# Design review: a minibinder for phosphopantetheine adenylyltransferase

Target, phosphopantetheine adenylyltransferase from Lactobacillaceae: MSKRVAVFPGSFDPLTNGHLDIIERASRMFDQLIVAVGTNTGKRPLFSVEEKISMIQAVTAGLPNVSVETISGLTVTFMHEHHATFLIRGLRNDQDFNYERDIANMNRTLAEDVESVFLLAKPENAQISSSILKEIVHFDGDVSAFVPTVVWTHLQEKRQQERQEKN

Starting minibinder, 77 residues: MLEFTIRPVNGEYSLEAPMRLEFSNGVSVVGTASELFNFIKFELEIGSDEDFQREFEELFDRFMAGELEELDFRLVN

Predicted complex (target, then binder):
Amino acid sequence: MSKRVAVFPGSFDPLTNGHLDIIERASRMFDQLIVAVGTNTGKRPLFSVEEKISMIQAVTAGLPNVSVETISGLTVTFMHEHHATFLIRGLRNDQDFNYERDIANMNRTLAEDVESVFLLAKPENAQISSSILKEIVHFDGDVSAFVPTVVWTHLQEKRQQERQEKN
Amino acid sequence: MLEFTIRPVNGEYSLEAPMRLEFSNGVSVVGTASELFNFIKFELEIGSDEDFQREFEELFDRFMAGELEELDFRLVN
Repeated sequence: MSKRVAVFPGSFDPLTNGHLDIIERASRMFDQLIVAVGTNTGKRPLFSVEEKISMIQAVTAGLPNVSVETISGLTVTFMHEHHATFLIRGLRNDQDFNYERDIANMNRTLAEDVESVFLLAKPENAQISSSILKEIVHFDGDVSAFVPTVVWTHLQEKRQQERQEKN
Repeated sequence: MLEFTIRPVNGEYSLEAPMRLEFSNGVSVVGTASELFNFIKFELEIGSDEDFQREFEELFDRFMAGELEELDFRLVN
């Protein structure tokens, strides 16, 4: 019987309660779950790749079948390299079904053994996007209700360090 | 890192027109313009920030308007 290996890709900048909910639920559905952290080539990430890996590892420490890896190329190429055939996507209320269907069809065309699996976000997690969270953080807002405690702690530590370095 | 080109298969610039997506590593696929747009957005959401996503969307709009014979995009660090 083949192991069912799933991949949950994202930037995780920051990791949110919505991400953690999907990770926990997917970990119970598959033999292995790889959380694939994008190497984020953007200009202003909140956290380094190393910081993101550390925080994801911290919140998944109780989930022995979850691992964290970096991804820098096509998602299906990463999946092939890790012998994974299930691609996990979260669906929030504001996402377009046609959008996710197109992605799934294109991924299947590129790698015929890839199956997309969609998990509906819980209502309490569906209201806030990573981009909205980044905006709130940019204005020194409080996002503690939307992120795991370790993420909130790291956000506050980073703000304090940046203020000390400027002074 | 994503580097790719998009070009029309039949010389048409509509959302349902077949387009060829070719990555720098030689991987190539044909899909409708709308399918390729959504697929590229997915890959950019994983590996880039909102600025790169916006740059692609603006370039795609110009390509679909016929301002460019082909779309060339490079995610540069």

The site on the target combined a hydrophobic patch (L74, M106, L110), a helical face bearing Y99, D102 and I103, and a region around P9, T75 and R89. Beside these ran the target's T39–R44 loop. The binder presented its first helix, the loop after it and parts of its strands. All structures and outcomes here were computed, and none came from a binding measurement.

## The first helix and its surroundings

The first variant carried I46M, in the binder's first helix, where isoleucine had rested against target P9. Following this replacement, the binder was predicted to bind less tightly than the starting design, and I46 stayed. Methionine kept the contact and also reached target G10. A flexible chain may have filled this space less well than a compact, branched one.

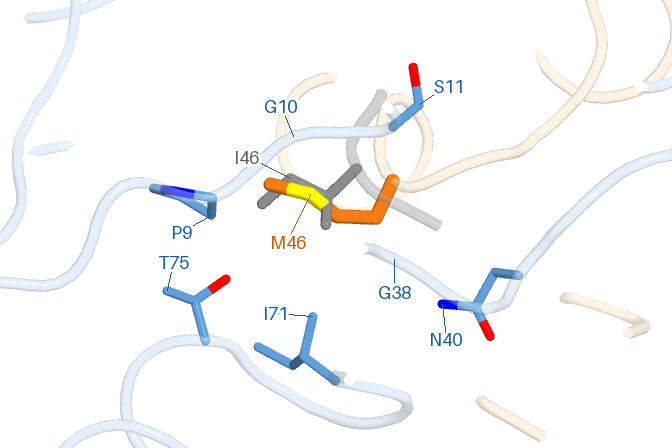
I46M near target P9, G10 and I71, with the old side chain in gray, the new one in orange and target residues in blue. Each close-up shows one of several predicted models, with close polar atoms joined by dashes; the text counts only contacts that most of the models share.

The next variant combined F42L, E45W and D49P. In the first helix, F42 had lain against target T75, R89 and I103, and E45 had hydrogen-bonded to target Y99. In the following loop, D49 had touched target G42 and bonded to the backbone of K43. With these replacements, predicted binding was far poorer than for the starting design, and they were dropped. The binder shifted, L42 and P49 had no lasting contact, and W45 only grazed target N40. Binder N38 also lost its hydrogen bond to target D102. Removing several anchors at once probably unseated the helix, though no single replacement could be blamed.

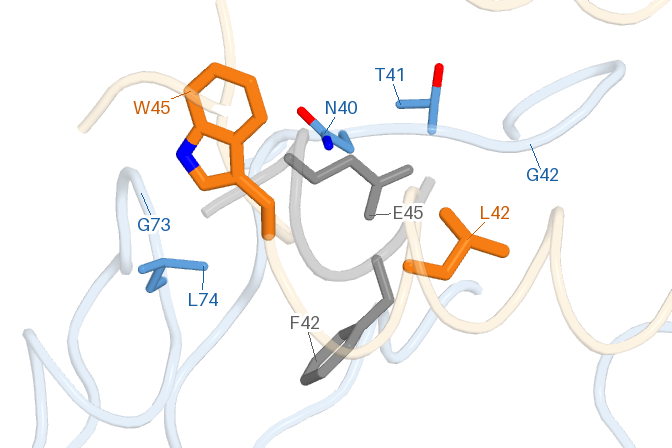
F42L and E45W, with the old binder laid onto the new pose, near target N40, T41 and L74.

E43N shortened a first-helix glutamate that had touched target L74 and hydrogen-bonded to the side chain and backbone of target T75. Its predicted effect on binding, judged against the starting design, was neutral, and E43 stayed. Asparagine gave up the L74 contact but kept the hydrogen bonds, suggesting that they did not need a negative charge.

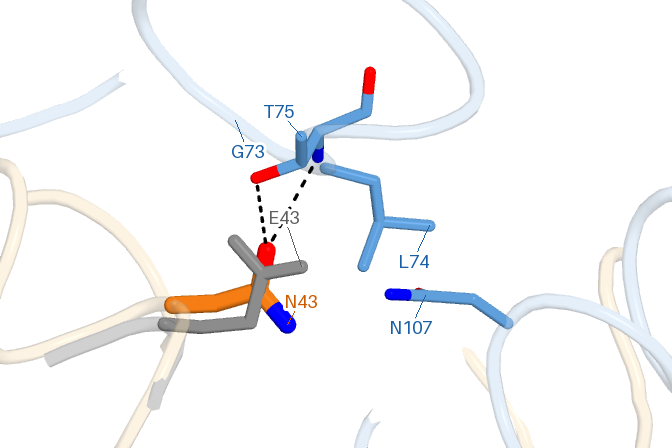
E43N beside target G73, L74 and T75.

F39L replaced a first-helix ring that had spanned target L74, M106 and L110. Following it, the binder was predicted to bind more tightly, and this became the best design so far. Leucine touched only M106. Binder K41 gained contact with target Y99, while binder L36 eased away from target M106. The smaller side chain may have let the helix settle more comfortably, despite covering less of the patch.

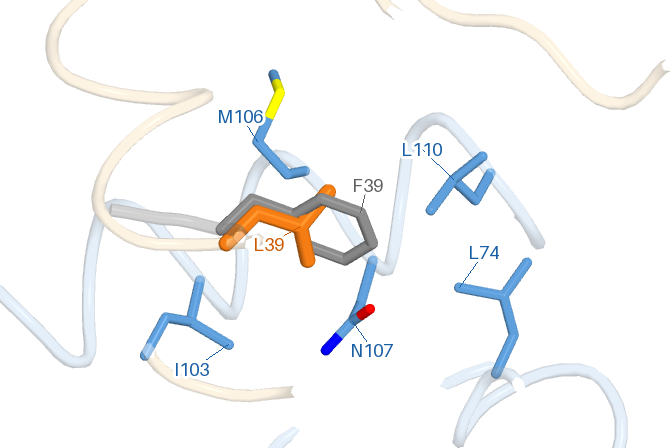
F39L among target L74, M106 and L110.

## The edges of the interface

F52I altered the binder's second helix, where phenylalanine had leaned on target G42. Binding was expected to be comparable to that of the best design so far, which kept F52. Isoleucine found no stable partner on the target, so the ring's contact had probably contributed little.

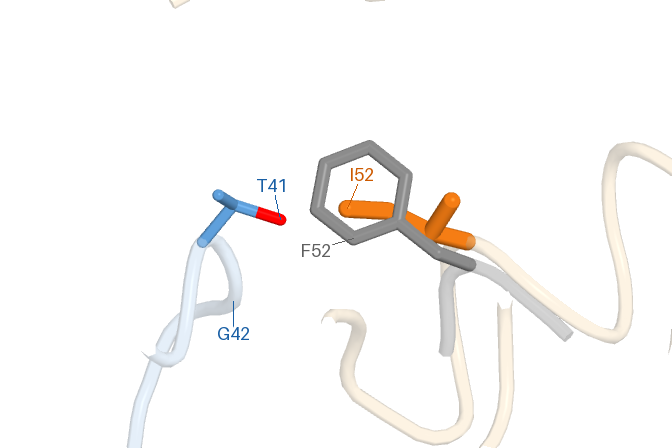
F52I near target T41 and G42.

G47L added a side chain at the end of the first helix, where glycine had only brushed target N40 and T41. The computed effect on binding was an improvement, and L47 was carried forward with L39. Leucine lay against target I71, S72 and G73, probably burying surface that glycine could not reach.

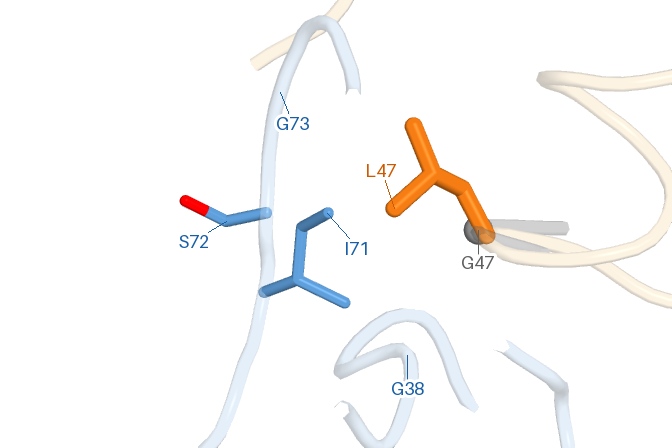
G47L beside target I71, S72 and G73.

S28V changed a serine in the binder's third strand that had been in faint contact with target L110. Following it, the binder was predicted to bind about as tightly as the best design so far, and S28 stayed. Valine made no persistent target contact, although binder L39 now reached L110. Position 28 seemed poorly placed to use a hydrophobic side chain.

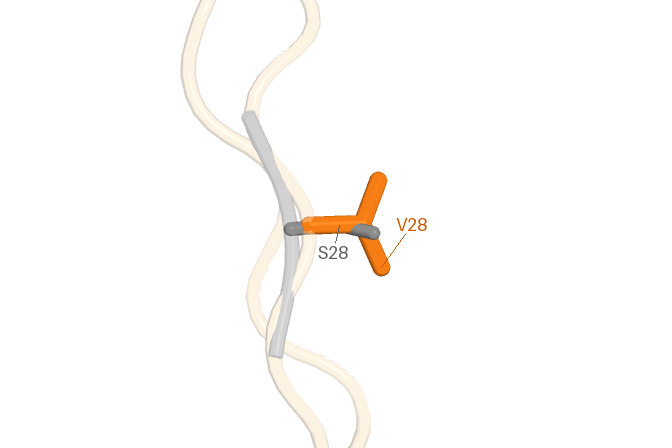
S28V, with no target residue close enough to be drawn.

## The ring beside target R89 and I103

F42Y added a hydroxyl to the binder ring that by then touched target P9, T75, L87, R89 and I103, while its backbone bonded to target Y99. Predicted binding was poorer than for the best design so far, and F42 stayed. Tyrosine retained only R89 and I103, and binder K41 parted from target Y99. The hydroxyl probably fitted badly in a close, largely nonpolar space, where it would shed water without a compensating hydrogen bond.

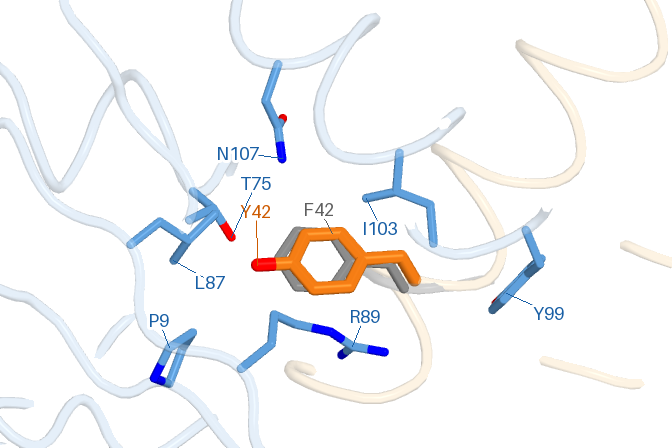
F42Y among target P9, T75, L87, R89 and I103.

## The target's T41 loop and the hydrophobic patch

L36V, S48A and F52I came together. Binder L36, in the first helix, had skimmed target M106, loop residue S48 had skimmed target N40, and F52 had rested on target G42. Judged against the best design so far, the predicted effect was an improvement in binding, and all three were carried forward. V36 and A48 remained marginal contacts, but I52 now met target T41, and binder L47 formed a backbone-to-backbone hydrogen bond with it. In the strands, binder F23 reached target L110 and binder V29 reached target M106. Smaller side chains may have allowed closer seating overall. F52I alone had been neutral in an earlier background, and the gain could not be assigned to one replacement.

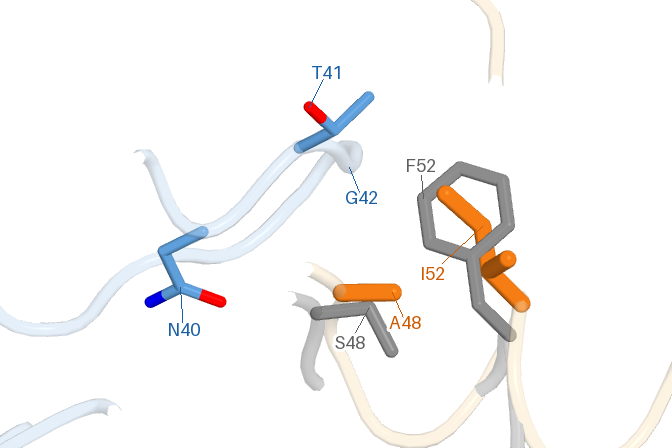
F52I and S48A along target N40, T41 and G42.

Another variant carried G31T, D49S and I52Y. Binder G31, in the third strand, had grazed target M106, and I52 had touched target T41. Binder D49 had lain against target G42, with backbone-mediated hydrogen bonds to target N40, T41 and K43. Following these replacements, the binder was predicted to bind less tightly than the best design so far, and none was kept. Threonine made firmer contact with M106 and tyrosine still met T41, but serine kept only the bond to N40. The contacts recently gained by binder F23 and V29 also went. A looser hold on the loop or the patch could have explained the decline.

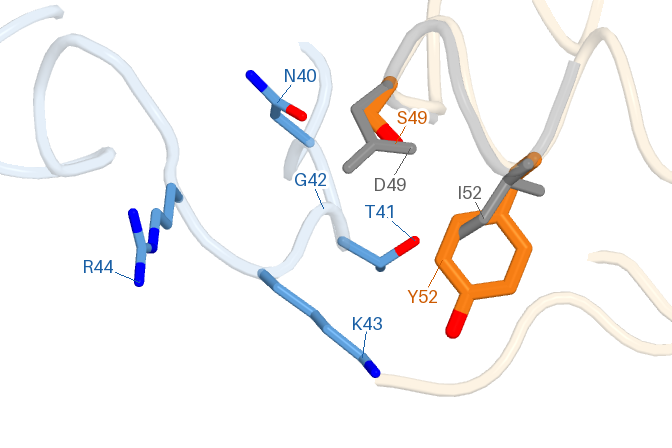
D49S and I52Y beside the target loop from N40 to R44.

N25F, A48Q and D51K changed peripheral positions. Binder loop residues N25 and A48 had lightly touched the target, the former at T77 and the latter at N40 and T41, while D51 in the second helix had no regular partner. Binding was expected to be poorer, so the best design so far stood. F25 reached target L74, while Q48 and K51 only brushed target T41 and K43, respectively. Binder L47 and D49 lost their backbone bonds to target T41, and D49 left target G42. This again suggested that backbone pairing with the loop mattered.

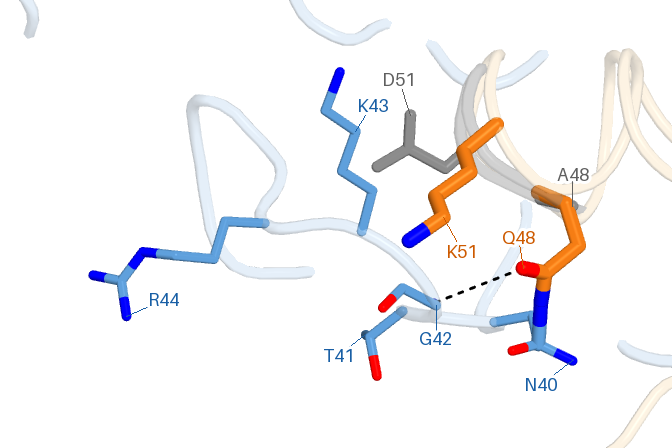
A48Q and D51K near target N40, T41 and K43.

## Polar contacts and packing along the first helix

V27M, N38W and E43Q were tried together. Binder V27, in the third strand, had skimmed target L74 and L110. In the first helix, N38 had touched target Y99 and hydrogen-bonded to D102, and E43 had engaged target L74 and T75. The modelled effect on binding was neutral, leaving the best design so far unchanged. M27 settled against target V76 and L110, W38 kept only Y99, and Q43 kept L74 and the bond to the T75 side chain. Binder K41 and E45 lost their contacts with target Y99. Added hydrophobic contact may have offset the lost hydrogen bonds.

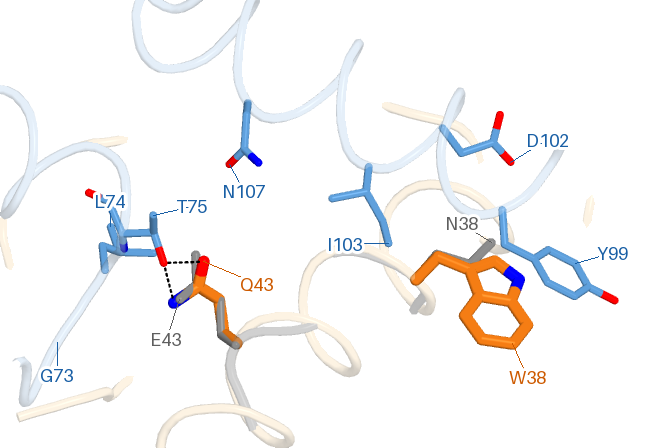
E43Q and N38W with target L74, T75, Y99 and D102.

D49G removed the side chain of the binder residue that ran along target N40 to K43. Following it, the binder was predicted to bind about as tightly as the best design so far, and D49 stayed. Glycine lost target G42 and K43 but preserved the backbone bonds to N40 and T41, while binder D51 took up contact with G42. The backbone at position 49 thus appeared to matter more than its carboxylate.

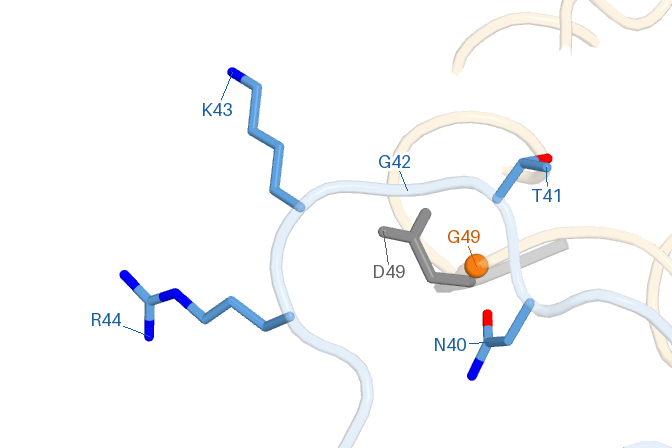
D49G beside target N40, T41, G42 and K43.

L39F, I46Y and V76E formed the next variant. Binder L39 had touched target M106, I46 had touched target P9 and G10, and binder V76, near the chain's end, had grazed target T41. Predicted binding was far poorer than for the best design so far, and the set was dropped. F39 again spanned the hydrophobic patch, and Y46 extended to target S11, G38 and I71 and hydrogen-bonded to T75. E76 made no lasting contact. Binder F23 lost target L110, and binder K41 and E45 lost target Y99. The bulkier rings may have displaced their neighbours, in keeping with the earlier results at positions 39 and 46, though the individual effects were not separated.

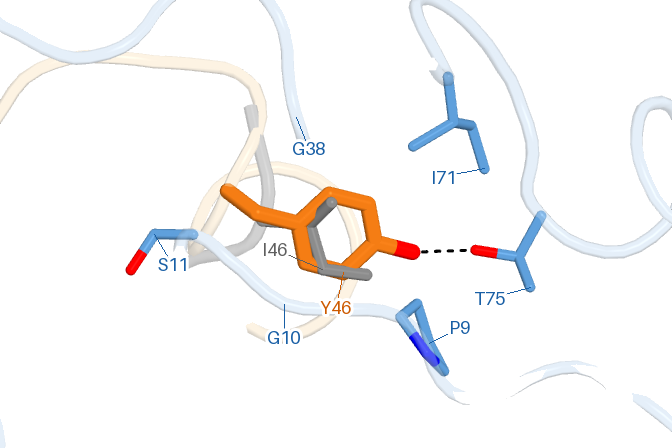
I46Y among target P9, G10, S11, G38, I71 and T75.

K41Y replaced a first-helix lysine that had lain against target Y99. Its predicted effect on binding, judged against the best design so far, was neutral, and K41 stayed. Tyrosine met the same residue, and binder V27 gained contact with target L110. A ring and lysine's hydrocarbon stem apparently served about equally well.

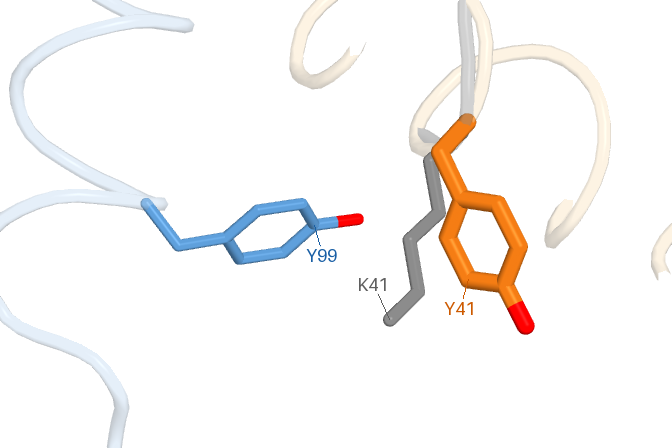
K41Y next to target Y99.

## The whole interface

The best design overall carried L36V, F39L, G47L, S48A and F52I. It was predicted to bind far better than the starting design, and its interface was modelled with confidence.

Final sequence: MLEFTIRPVNGEYSLEAPMRLEFSNGVSVVGTASEVFNLIKFELEILADEDIQREFEELFDRFMAGELEELDFRLVN

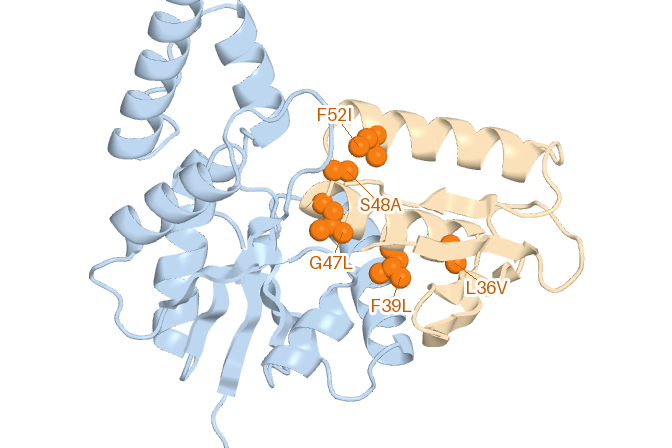
The final complex, with the target in pale blue, the binder in pale orange and side chains that differ from the start as orange spheres.

The predictions favored an interface carried by the binder's first helix, with hydrophobic side chains sized to their sites: leucine at 39 against target M106, phenylalanine at 42 by target R89 and I103, isoleucine at 46 against target P9, and leucine at 47 along target I71 to G73. Binder position 43 suited a hydrogen-bonding partner for target T75, charged or not, while positions 28 and 41 tolerated the replacements tried.

Around that helix, they favored binder F23 and V29 on the hydrophobic patch, and backbone hydrogen bonds from binder positions 47 and 49 to the target's T41 loop, with compact side chains at 36, 48 and 52 as a set. They disfavored phenylalanine at 39, tyrosine at 42, methionine at 46, and combinations that added ring bulk at 39 and 46 or loosened the pairing with the loop.